The target is an HTH MerR-type domain-containing protein from Streptosporangiaceae, and the sequence used here may be a single domain of it.

Target sequence: MRNVTDANGVRRWGVGELARATGLTVRALHHYDQIGLLTPRERTPSGHRRYTEHDLRRLYRIRALTALGLSLDEISSVLADQSDDLTALHTLLTTQLRGLNE

Starting minibinder, 84 residues: MSKEERIERLLKFLSELPKYGILEEFADDYYLVADNFSKVNIPKERKKELLKKVLNIAKELKKKFDSEKVNEKIKKIKELIKKV

Here is the predicted structure of the unmutated complex.
């Protein structure tokens, strides 16, 4: 696994490095790629997966939505609109909070 | 889903954020959850317990991102605990 910084000093992760940093398995990250939920934006010249900071932020959103109880299919639908803001996540959080009073 | 199950999911959600070095942009979420816990129809002592759990998790975020926004939300959560 290679931990590389591009020519501009921007941080990148290999699949093993991302798994270690996030507490996920490599198998889980491959699964996310297979179903299109998290596809690494880059590849190394050797063809290995190369995750960017944008990929890491998307992974954080996936993990947070999983903690709220959404299935991977539901998460894929929520994140499919390509929005970069956190409004959808905050809205889902608010919905869960309203459920406390019913 | 029971009220206690929703509480557990909300606590788990907040606890995951510091693990990823997630940014101060979620600082509002810690207060939002605490504010809602303070308003839930449950015993006062259970409310204080939940608010203290949120406070402890927010302090973990502070360890990773010591920012004025995070510190402000921690202070607001402490004020909620006093009012319960």
């Amino acid at each position: 696994m290679r931990n590389v910084t591009d020519a501009n000093g921007v941080r990148r992760w290999g699949v093993g490095e991302l798994a270690r940093a996030t507490g996920l398995t490599v198998r889980a990250l491959h699964h996310y790629d297979q179903i299109g939920l998290l596809t690494p934006r880059e590849r190394t010249p050797s063809g290995h997966r190369r995750y960017t900071e944008h990929d890491l932020r998307r992974l954080y959103r996936i993990r947070a939505l999983t903690a709220l109880g959404l299935s991977l299919d539901e998460i894929s639908s929520v994140l499919a609109d390509q929005s970069d803001d956190l409004t959808a996540l905050h809205t889902l959080l608010t919905t869960q909070l309203r459920g406390l009073n019913e | 889903m029971s009220k206690e199950e929703r509480i557990e999911r909300l606590l788990k959600f907040l606890s995951e954020l510091p693990k990823y070095g997630i940014l101060e942009e979620f600082a509002d979420d810690y207060y939002l959850v605490a504010d809602n816990f303070s308003k839930v129809n449950i015993p006062k002592e259970r409310k204080k317990e939940l608010l203290k759990k949120v406070l402890n998790i927010a302090k973990e975020l502070k360890k990773k991102f010591d920012s004025e926004k995070v510190n402000e939300k921690i202070k607001k959560i402490k004020e909620l605990i006093k009012k319960v």

The site spans two helical stretches of the target. One presents Tyr60, Arg61, Arg63, Ala64, Ala67 and Leu68. The other carries a greasy strip of Leu86, Leu89, Leu93, Leu97 and Leu100, bordered by His90 and Gln96. The binder lays its first two helices across this surface, and each step makes mutations in the best design so far. All structures and binding effects here are model predictions, so experiments might show something different.

## Step 1: Positions 9, 10 and 39

Is a variant with Arg9 to Glu, Leu10 to Arg and Lys39 to Tyr worse at binding than the starting design? Yes, it is predicted to be far worse.

Originally, Arg9 hydrogen-bonds to the backbone of target Leu68, Leu10 rests on target Leu97 and Leu100, and Lys39 makes no lasting contact. The variant cannot be placed reliably on the target. Pushing a charge into the leucine strip is a plausible cause, though no mutation is tested alone.

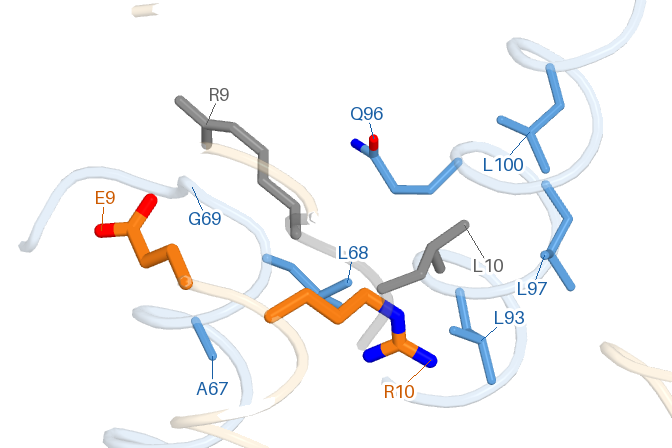
Leu10 to Arg and Arg9 to Glu, overlaid on the earlier pose, with old side chains gray, new ones orange and target residues, including Leu68, Leu97 and Leu100, blue. Only one of the repeated predictions is pictured each time, with dashes for its possible hydrogen bonds; some don't hold up in repeat predictions, and the text doesn't count them.

## Step 2: Positions 12 and 26

Should Lys12 to Gly with Phe26 to Tyr bind worse than the starting design? No, it is expected to bind better, and both mutations are kept.

Gly12 nearly gives up the lysine's contact with target Ala67, while Tyr26 sits on target Leu86 and Leu89 as the phenylalanine did. Elsewhere, Arg9 gains packing against target Leu68, and Glu16 against target Arg63 and Ala64, so the first helix may be settling closer.

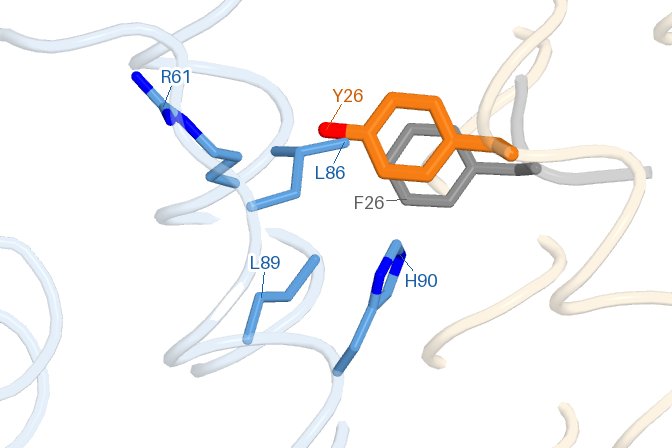
Phe26 to Tyr beside target Leu86 and Leu89.

## Step 3: Positions 16 and 22

Is binding gained or reduced with Glu16 to Arg and Ile22 to Val? Predicted binding is greatly reduced, and both are dropped.

Glu16 forms a salt bridge with target Arg63, and Ile22, in a loop, touches target Arg57. The variant finds no dependable pose. Turning an attraction to that first arginine into a repulsion is a likely contributor.

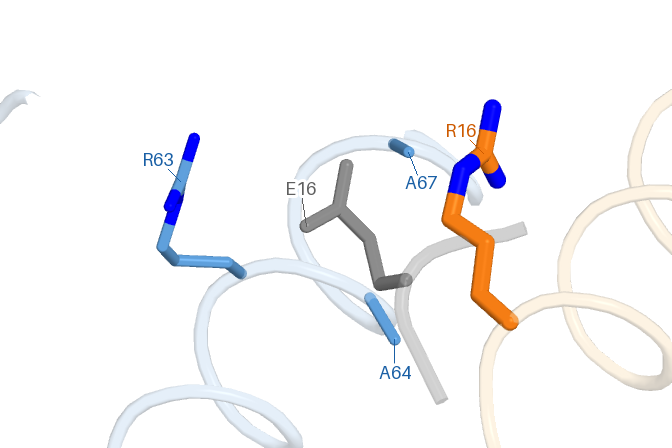
Glu16 to Arg near target Arg63, Ala64 and Ala67.

## Step 4: Positions 10 and 22

Is Leu10 to Ile with Ile22 to Pro worth synthesizing for tighter binding? Likely yes: it is predicted to bind better, and it becomes the best design so far.

Ile10 stays hydrophobic, keeps target Leu97 and Leu100, and also reaches target Gln96. Pro22 lets go of target Arg57. The gain could come from a closer fit at position 10, a stiffer loop, or both.

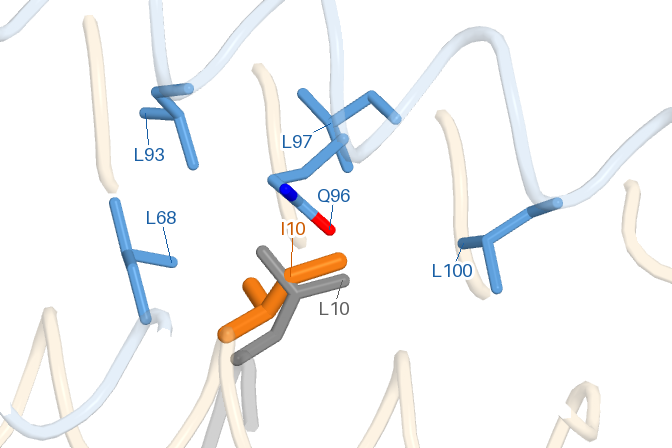
Leu10 to Ile among target Gln96, Leu97 and Leu100.

## Step 5: Positions 3, 16 and 19

Do Lys3 to Arg, Glu16 to Phe and Lys19 to Tyr bring stronger binding? No, modelled binding weakens sharply, and the variant is set aside.

Arg3 adds a hydrogen bond to the backbone of target Leu100. Phe16 loses the salt bridge but covers target Tyr60, Arg63 and Ala64, and Tyr19 also meets Tyr60. Meanwhile the binder's unmutated Tyr20 leaves target Glu53, Leu56 and Tyr60 for Arg61 and Leu89. Displacing this neighbour may cost more than the new contacts return.

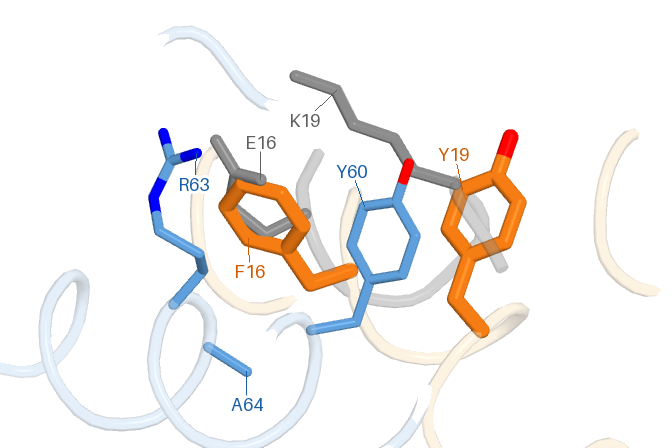
Glu16 to Phe and Lys19 to Tyr with target Tyr60, Arg63 and Ala64.

## Step 6: Positions 3 and 19

Would taking only Lys3 to Arg and Lys19 to Tyr improve the design? No, the prediction is a large setback, so neither is kept.

Arg3 again bonds to the backbone of target Leu100, Tyr19 lies on target Tyr60, and the binder's Tyr20 again loses target Glu53 and Leu56. The drop therefore does not require Phe16. One reading is that tyrosines at 19 and 20 get in each other's way.

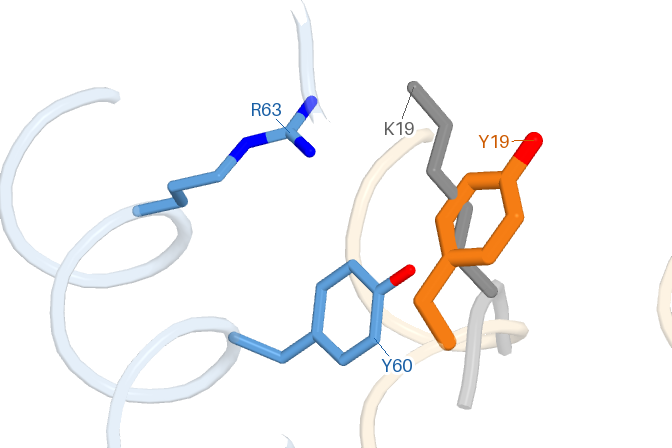
Lys19 to Tyr beside target Tyr60 and Arg63.

## Step 7: Positions 16, 19 and 20

Is a variant with Glu16 to Phe, Lys19 to Tyr and Tyr20 to Met a worse binder than the best design so far? No, it is computed to be better, and all three carry forward.

Phe16 and Tyr19 gather around target Tyr60, and replacing Lys19 removes a positive charge near target Arg63. Met20 gives up the tyrosine's hydrogen bond to target Glu53, but nestles against target Tyr60, Arg61 and Leu89, with a backbone hydrogen bond to Arg61. Flexible methionine may accommodate the new rings, although this variant also differs from step 5 in keeping Lys3.

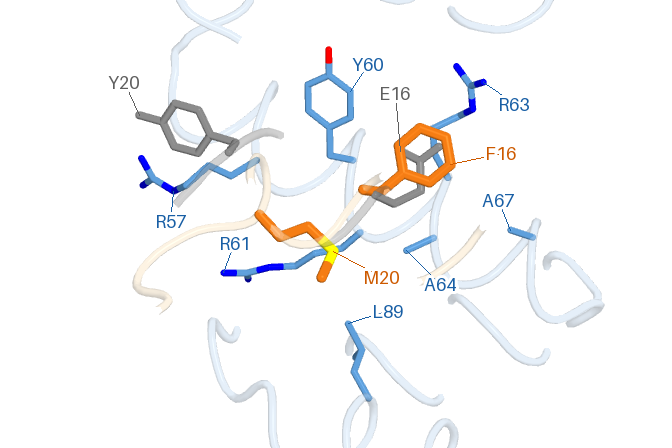
Tyr20 to Met and Glu16 to Phe near target Tyr60, Arg61 and Arg63, with the old binder overlaid on the new pose.

## Step 8: Positions 9, 13 and 29

Should we expect weaker binding from Arg9 to Val, Phe13 to Val and Asp29 to Leu? Yes, it is predicted to be much weaker, and the set is discarded.

Val9 cannot make arginine's hydrogen bond to the backbone of target Leu68. Val13 keeps target Leu68 and Leu93 but no longer reaches Ala64 or Leu89. Leu29 spreads onto the leucine strip, yet the binder shifts, and its Tyr19 and Met20 lose target Tyr60. The two short valines may leave the first helix poorly supported.

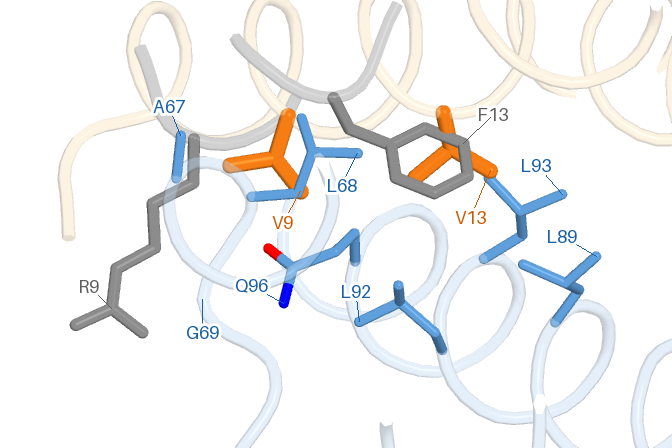
Phe13 to Val and Arg9 to Val with target Leu68, Leu89 and Leu93.

## Step 9: Positions 13 and 20

Does binding rise or fall with Phe13 to Leu and Met20 to Leu? It falls steeply in the prediction, so the step 7 design stays.

Of the ring's partners, Leu13 retains only target Leu93. Leu20 leaves target Tyr60, Arg61 and Leu89 for Leu86, and the backbone hydrogen bond disappears. Both replacements are hydrophobic, which suggests that shape and reach matter here as well as greasiness.

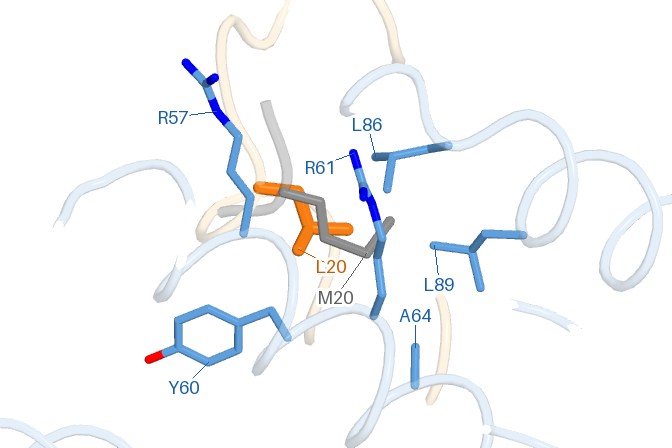
Met20 to Leu with target Tyr60, Arg61, Leu86 and Leu89.

## Step 10: Positions 16 and 29

If tighter binding is the goal, is Phe16 to Tyr with Asp29 to Thr worth making? Probably not: computed binding looks about the same, and the pair is not adopted.

Tyr16 preserves the ring's packing and adds a hydrogen bond to target Arg63. Thr29 keeps the hydrogen bond to target His90 but loses touch with Leu93. An extra hydrogen bond often yields little, since both partners must give up water to form it.

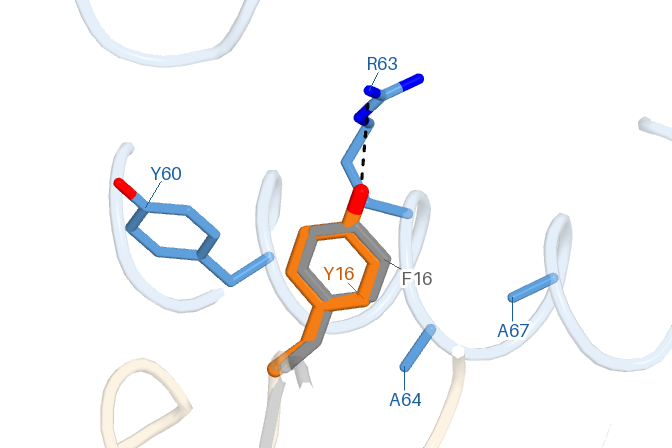
Phe16 to Tyr beside target Tyr60, Arg63 and Ala64.

## Step 11: Positions 6 and 20

Do Arg6 to Phe and Met20 to Tyr strengthen binding? No, they are predicted to weaken it greatly, and both are dropped.

Phe6 covers target Gln96, Gly99 and Leu100 as arginine did, without the hydrogen bond to Gln96. Tyr20 adds contact with target Arg57 but lacks the backbone bond to Arg61. Either lost bond could matter, and the adjacent tyrosines of steps 5 and 6 are back.

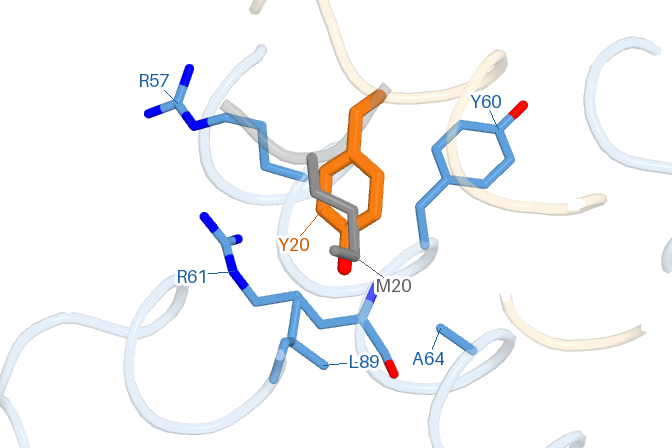
Met20 to Tyr among target Arg57, Tyr60, Arg61 and Leu89.

## Step 12: Positions 9 and 33

Would a variant with Arg9 to Lys and Val33 to Tyr improve on the best design so far? No, it is a predicted setback and is left behind.

Lys9 keeps the charge and still touches target Leu68, but loses the backbone hydrogen bond and the contact with target Ala67. Tyr33 meets the same target Leu93 and Leu97 as valine, while the binder's Asp29 comes off Leu93. Charge alone may not replace arginine's broad tip, and the bulkier ring finds no new partner.

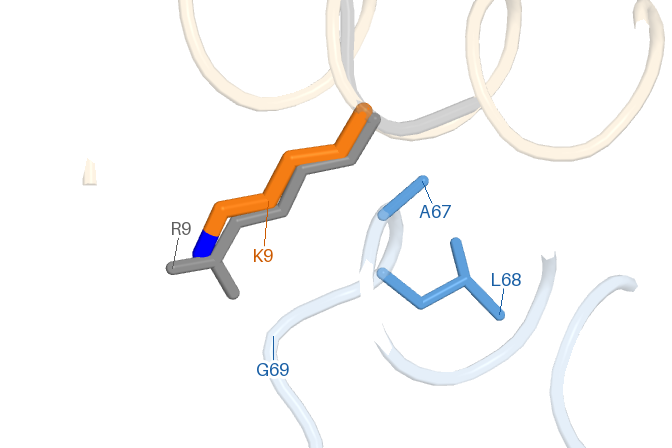
Arg9 to Lys near target Ala67, Leu68 and Gly69.

## Step 13: Positions 3 and 29

Is the binder worse with Lys3 to Arg and Asp29 to Leu? No, it is predicted to bind better, and both mutations are kept.

Arg3 only grazes target Leu100, as lysine did. On the second helix, Leu29 trades the hydrogen bond to target His90 for packing across Leu86, Leu89, His90 and Leu93. The binder's Ile10 also gains target Leu93, and its Leu32 gains target His90. The contacts point to replacing a charge beside the leucine strip as the likelier benefit. In step 8, the accompanying valines may have masked it.

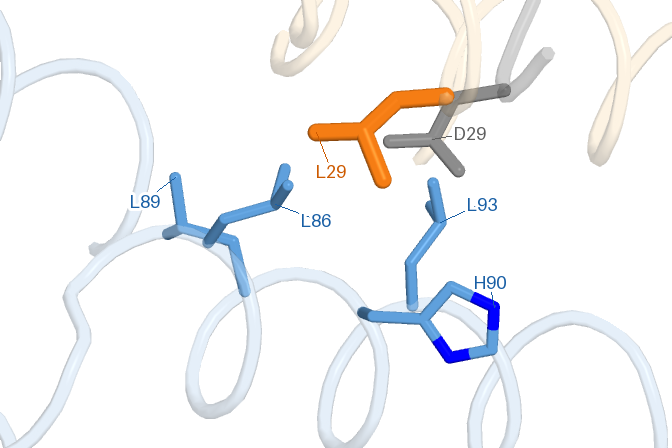
Asp29 to Leu against target Leu86, Leu89, His90 and Leu93.

## Step 14: Positions 9, 10 and 32

Should Arg9 to Asn, Ile10 to Val and Leu32 to Val give poorer binding? Yes, poorer binding is expected, and none is retained.

Each side chain shrinks. Asn9 holds only target Ala67, Val10 loses target Gln96 and Leu100, and Val32 merely brushes target His90 and Leu97. Thinner packing in several places probably adds up.

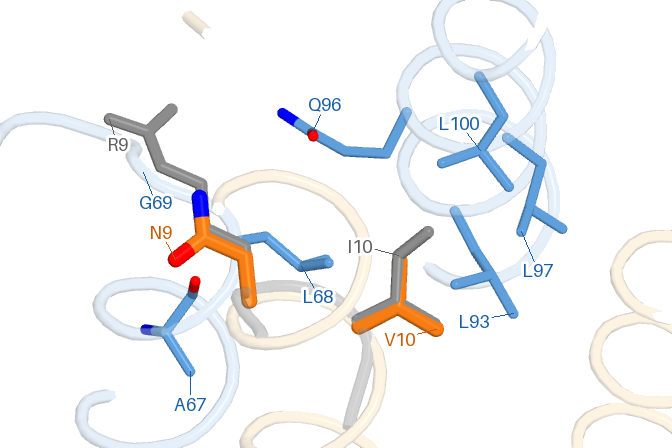
Ile10 to Val and Arg9 to Asn with target Ala67, Leu68, Leu97 and Leu100.

## Step 15: Positions 28 and 83

Is binding gained or reduced with Asp28 to Asn and Lys83 to Asn? Neither: it is essentially unchanged in the model, and the step 13 design stays.

These binder positions, on the second and fourth helices, make no persistent contact with the target before or after, which fits the neutral result.

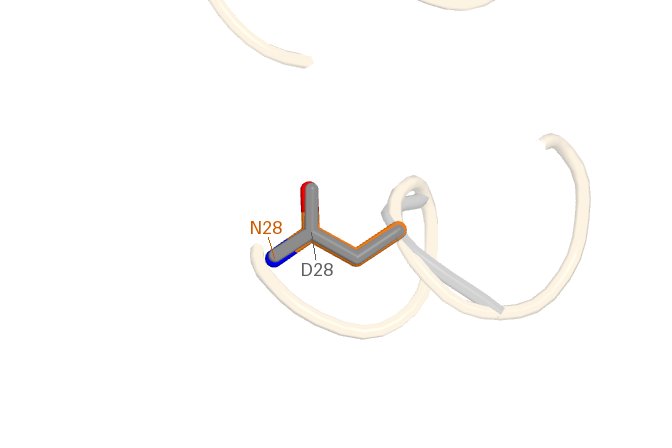
Asp28 to Asn, with no target residue near enough to draw.

## Step 16: Positions 6 and 9

Is Arg6 to Glu with Arg9 to Thr worth synthesizing? No, it is predicted to bind far worse, and it is set aside.

Glu6 loses target Gln96, hydrogen bond included, and Gly99, keeping only Leu100. Thr9 touches only target Leu68, where arginine spanned Ala67 to Gly69. Both seem too short for these contacts, and the more negative charge may also play a part.

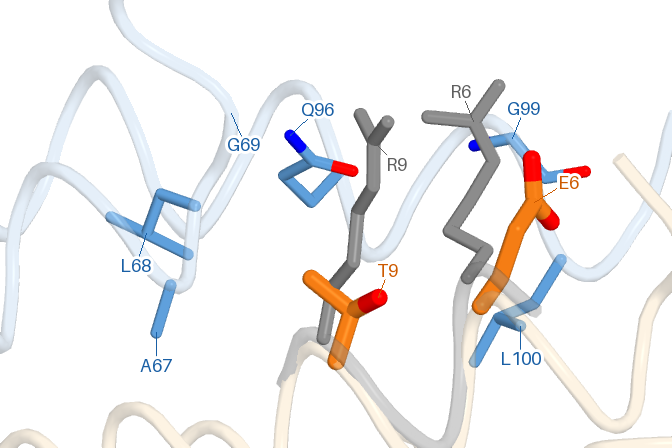
Arg6 to Glu and Arg9 to Thr near target Leu68, Gln96 and Leu100.

## Step 17: Positions 13 and 40

Do Phe13 to Leu and Val40 to Ala bring about stronger binding? No, modelled binding weakens, and neither carries forward.

Leu13 exchanges target Ala64 and Leu89 for Leu70 and Leu92. Its neighbours rearrange, gaining some contacts, but Phe16 loses target Tyr60 and Ile10 loses target Leu93. In a loop, Ala40 no longer covers target Leu100. Either loss of bulk could be responsible.

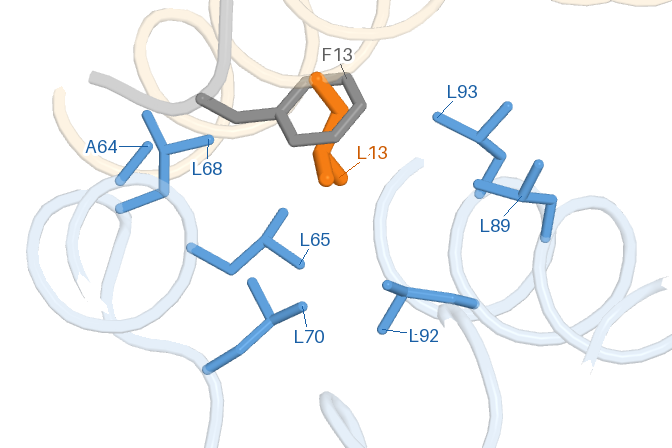
Phe13 to Leu among target Leu68, Leu70, Leu92 and Leu93.

## Step 18: Positions 6 and 9 again

Would switching to a variant with Arg6 to Trp and Arg9 to Lys be an improvement? No, it is computed to be a setback and is not kept.

Trp6 lies on target Gln96, Gly99 and Leu100 but makes no hydrogen bond to Gln96. Lys9 reaches only target Leu68, and the binder's Ile10 slips off target Leu100. Arginine's combination of length and a polar tip appears hard to replace.

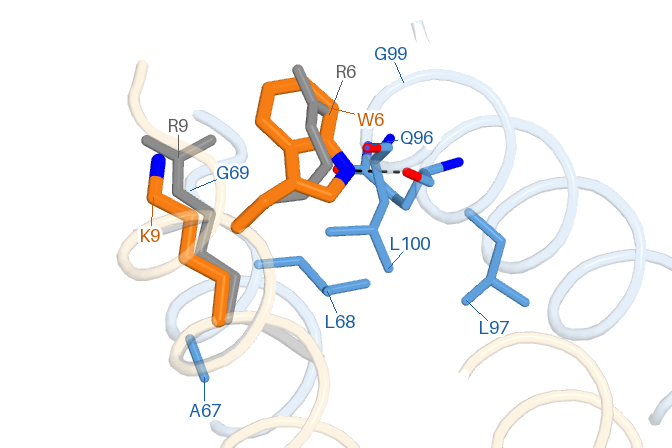
Arg6 to Trp and Arg9 to Lys with target Leu68, Gln96, Gly99 and Leu100.

## What the target wants

The best design overall comes from step 13 and is predicted to bind far better than the start, with a confidently modelled interface. It carries Lys3 to Arg, Leu10 to Ile, Lys12 to Gly, Glu16 to Phe, Lys19 to Tyr, Tyr20 to Met, Ile22 to Pro, Phe26 to Tyr and Asp29 to Leu.

Final sequence: MSREERIERILGFLSFLPYMGPLEEYADLYYLVADNFSKVNIPKERKKELLKKVLNIAKELKKKFDSEKVNEKIKKIKELIKKV

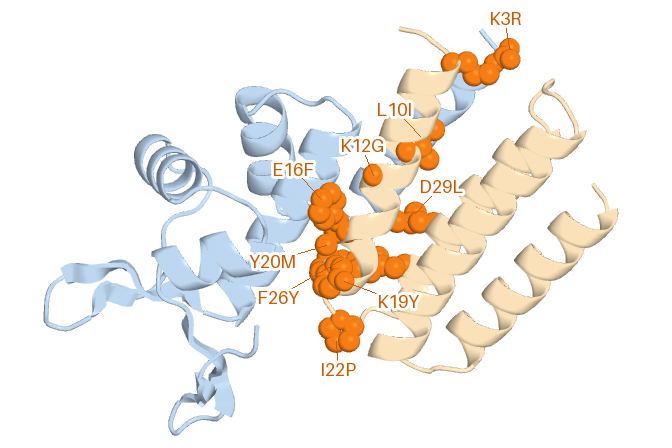
The final complex, with the target pale blue, the binder pale orange and side chains that differ from the start as orange spheres.

The predictions favor broad hydrophobic cover of the target's leucine strip, supplied by the binder's Ile7, Ile10, Tyr26, Leu29, Leu32, Val33, Phe37 and Val40, with the ring of Phe13 bridging the two halves of the site. Around target Tyr60, they favor aromatic rings at binder positions 16 and 19 together with a flexible methionine at 20. At binder positions 6 and 9 they favor arginines, one hydrogen-bonding to target Gln96 and the other lying along target Ala67 to Gly69.

They disfavor designs that put a charge at binder position 10, face target Arg63 with another arginine, pair tyrosines at 19 and 20, shrink Phe13, or replace Arg6 or Arg9. Because every step changes several residues, these preferences apply most securely to the combinations tried: the same mutation can appear in both a predicted loss and a predicted gain, depending on what accompanies it.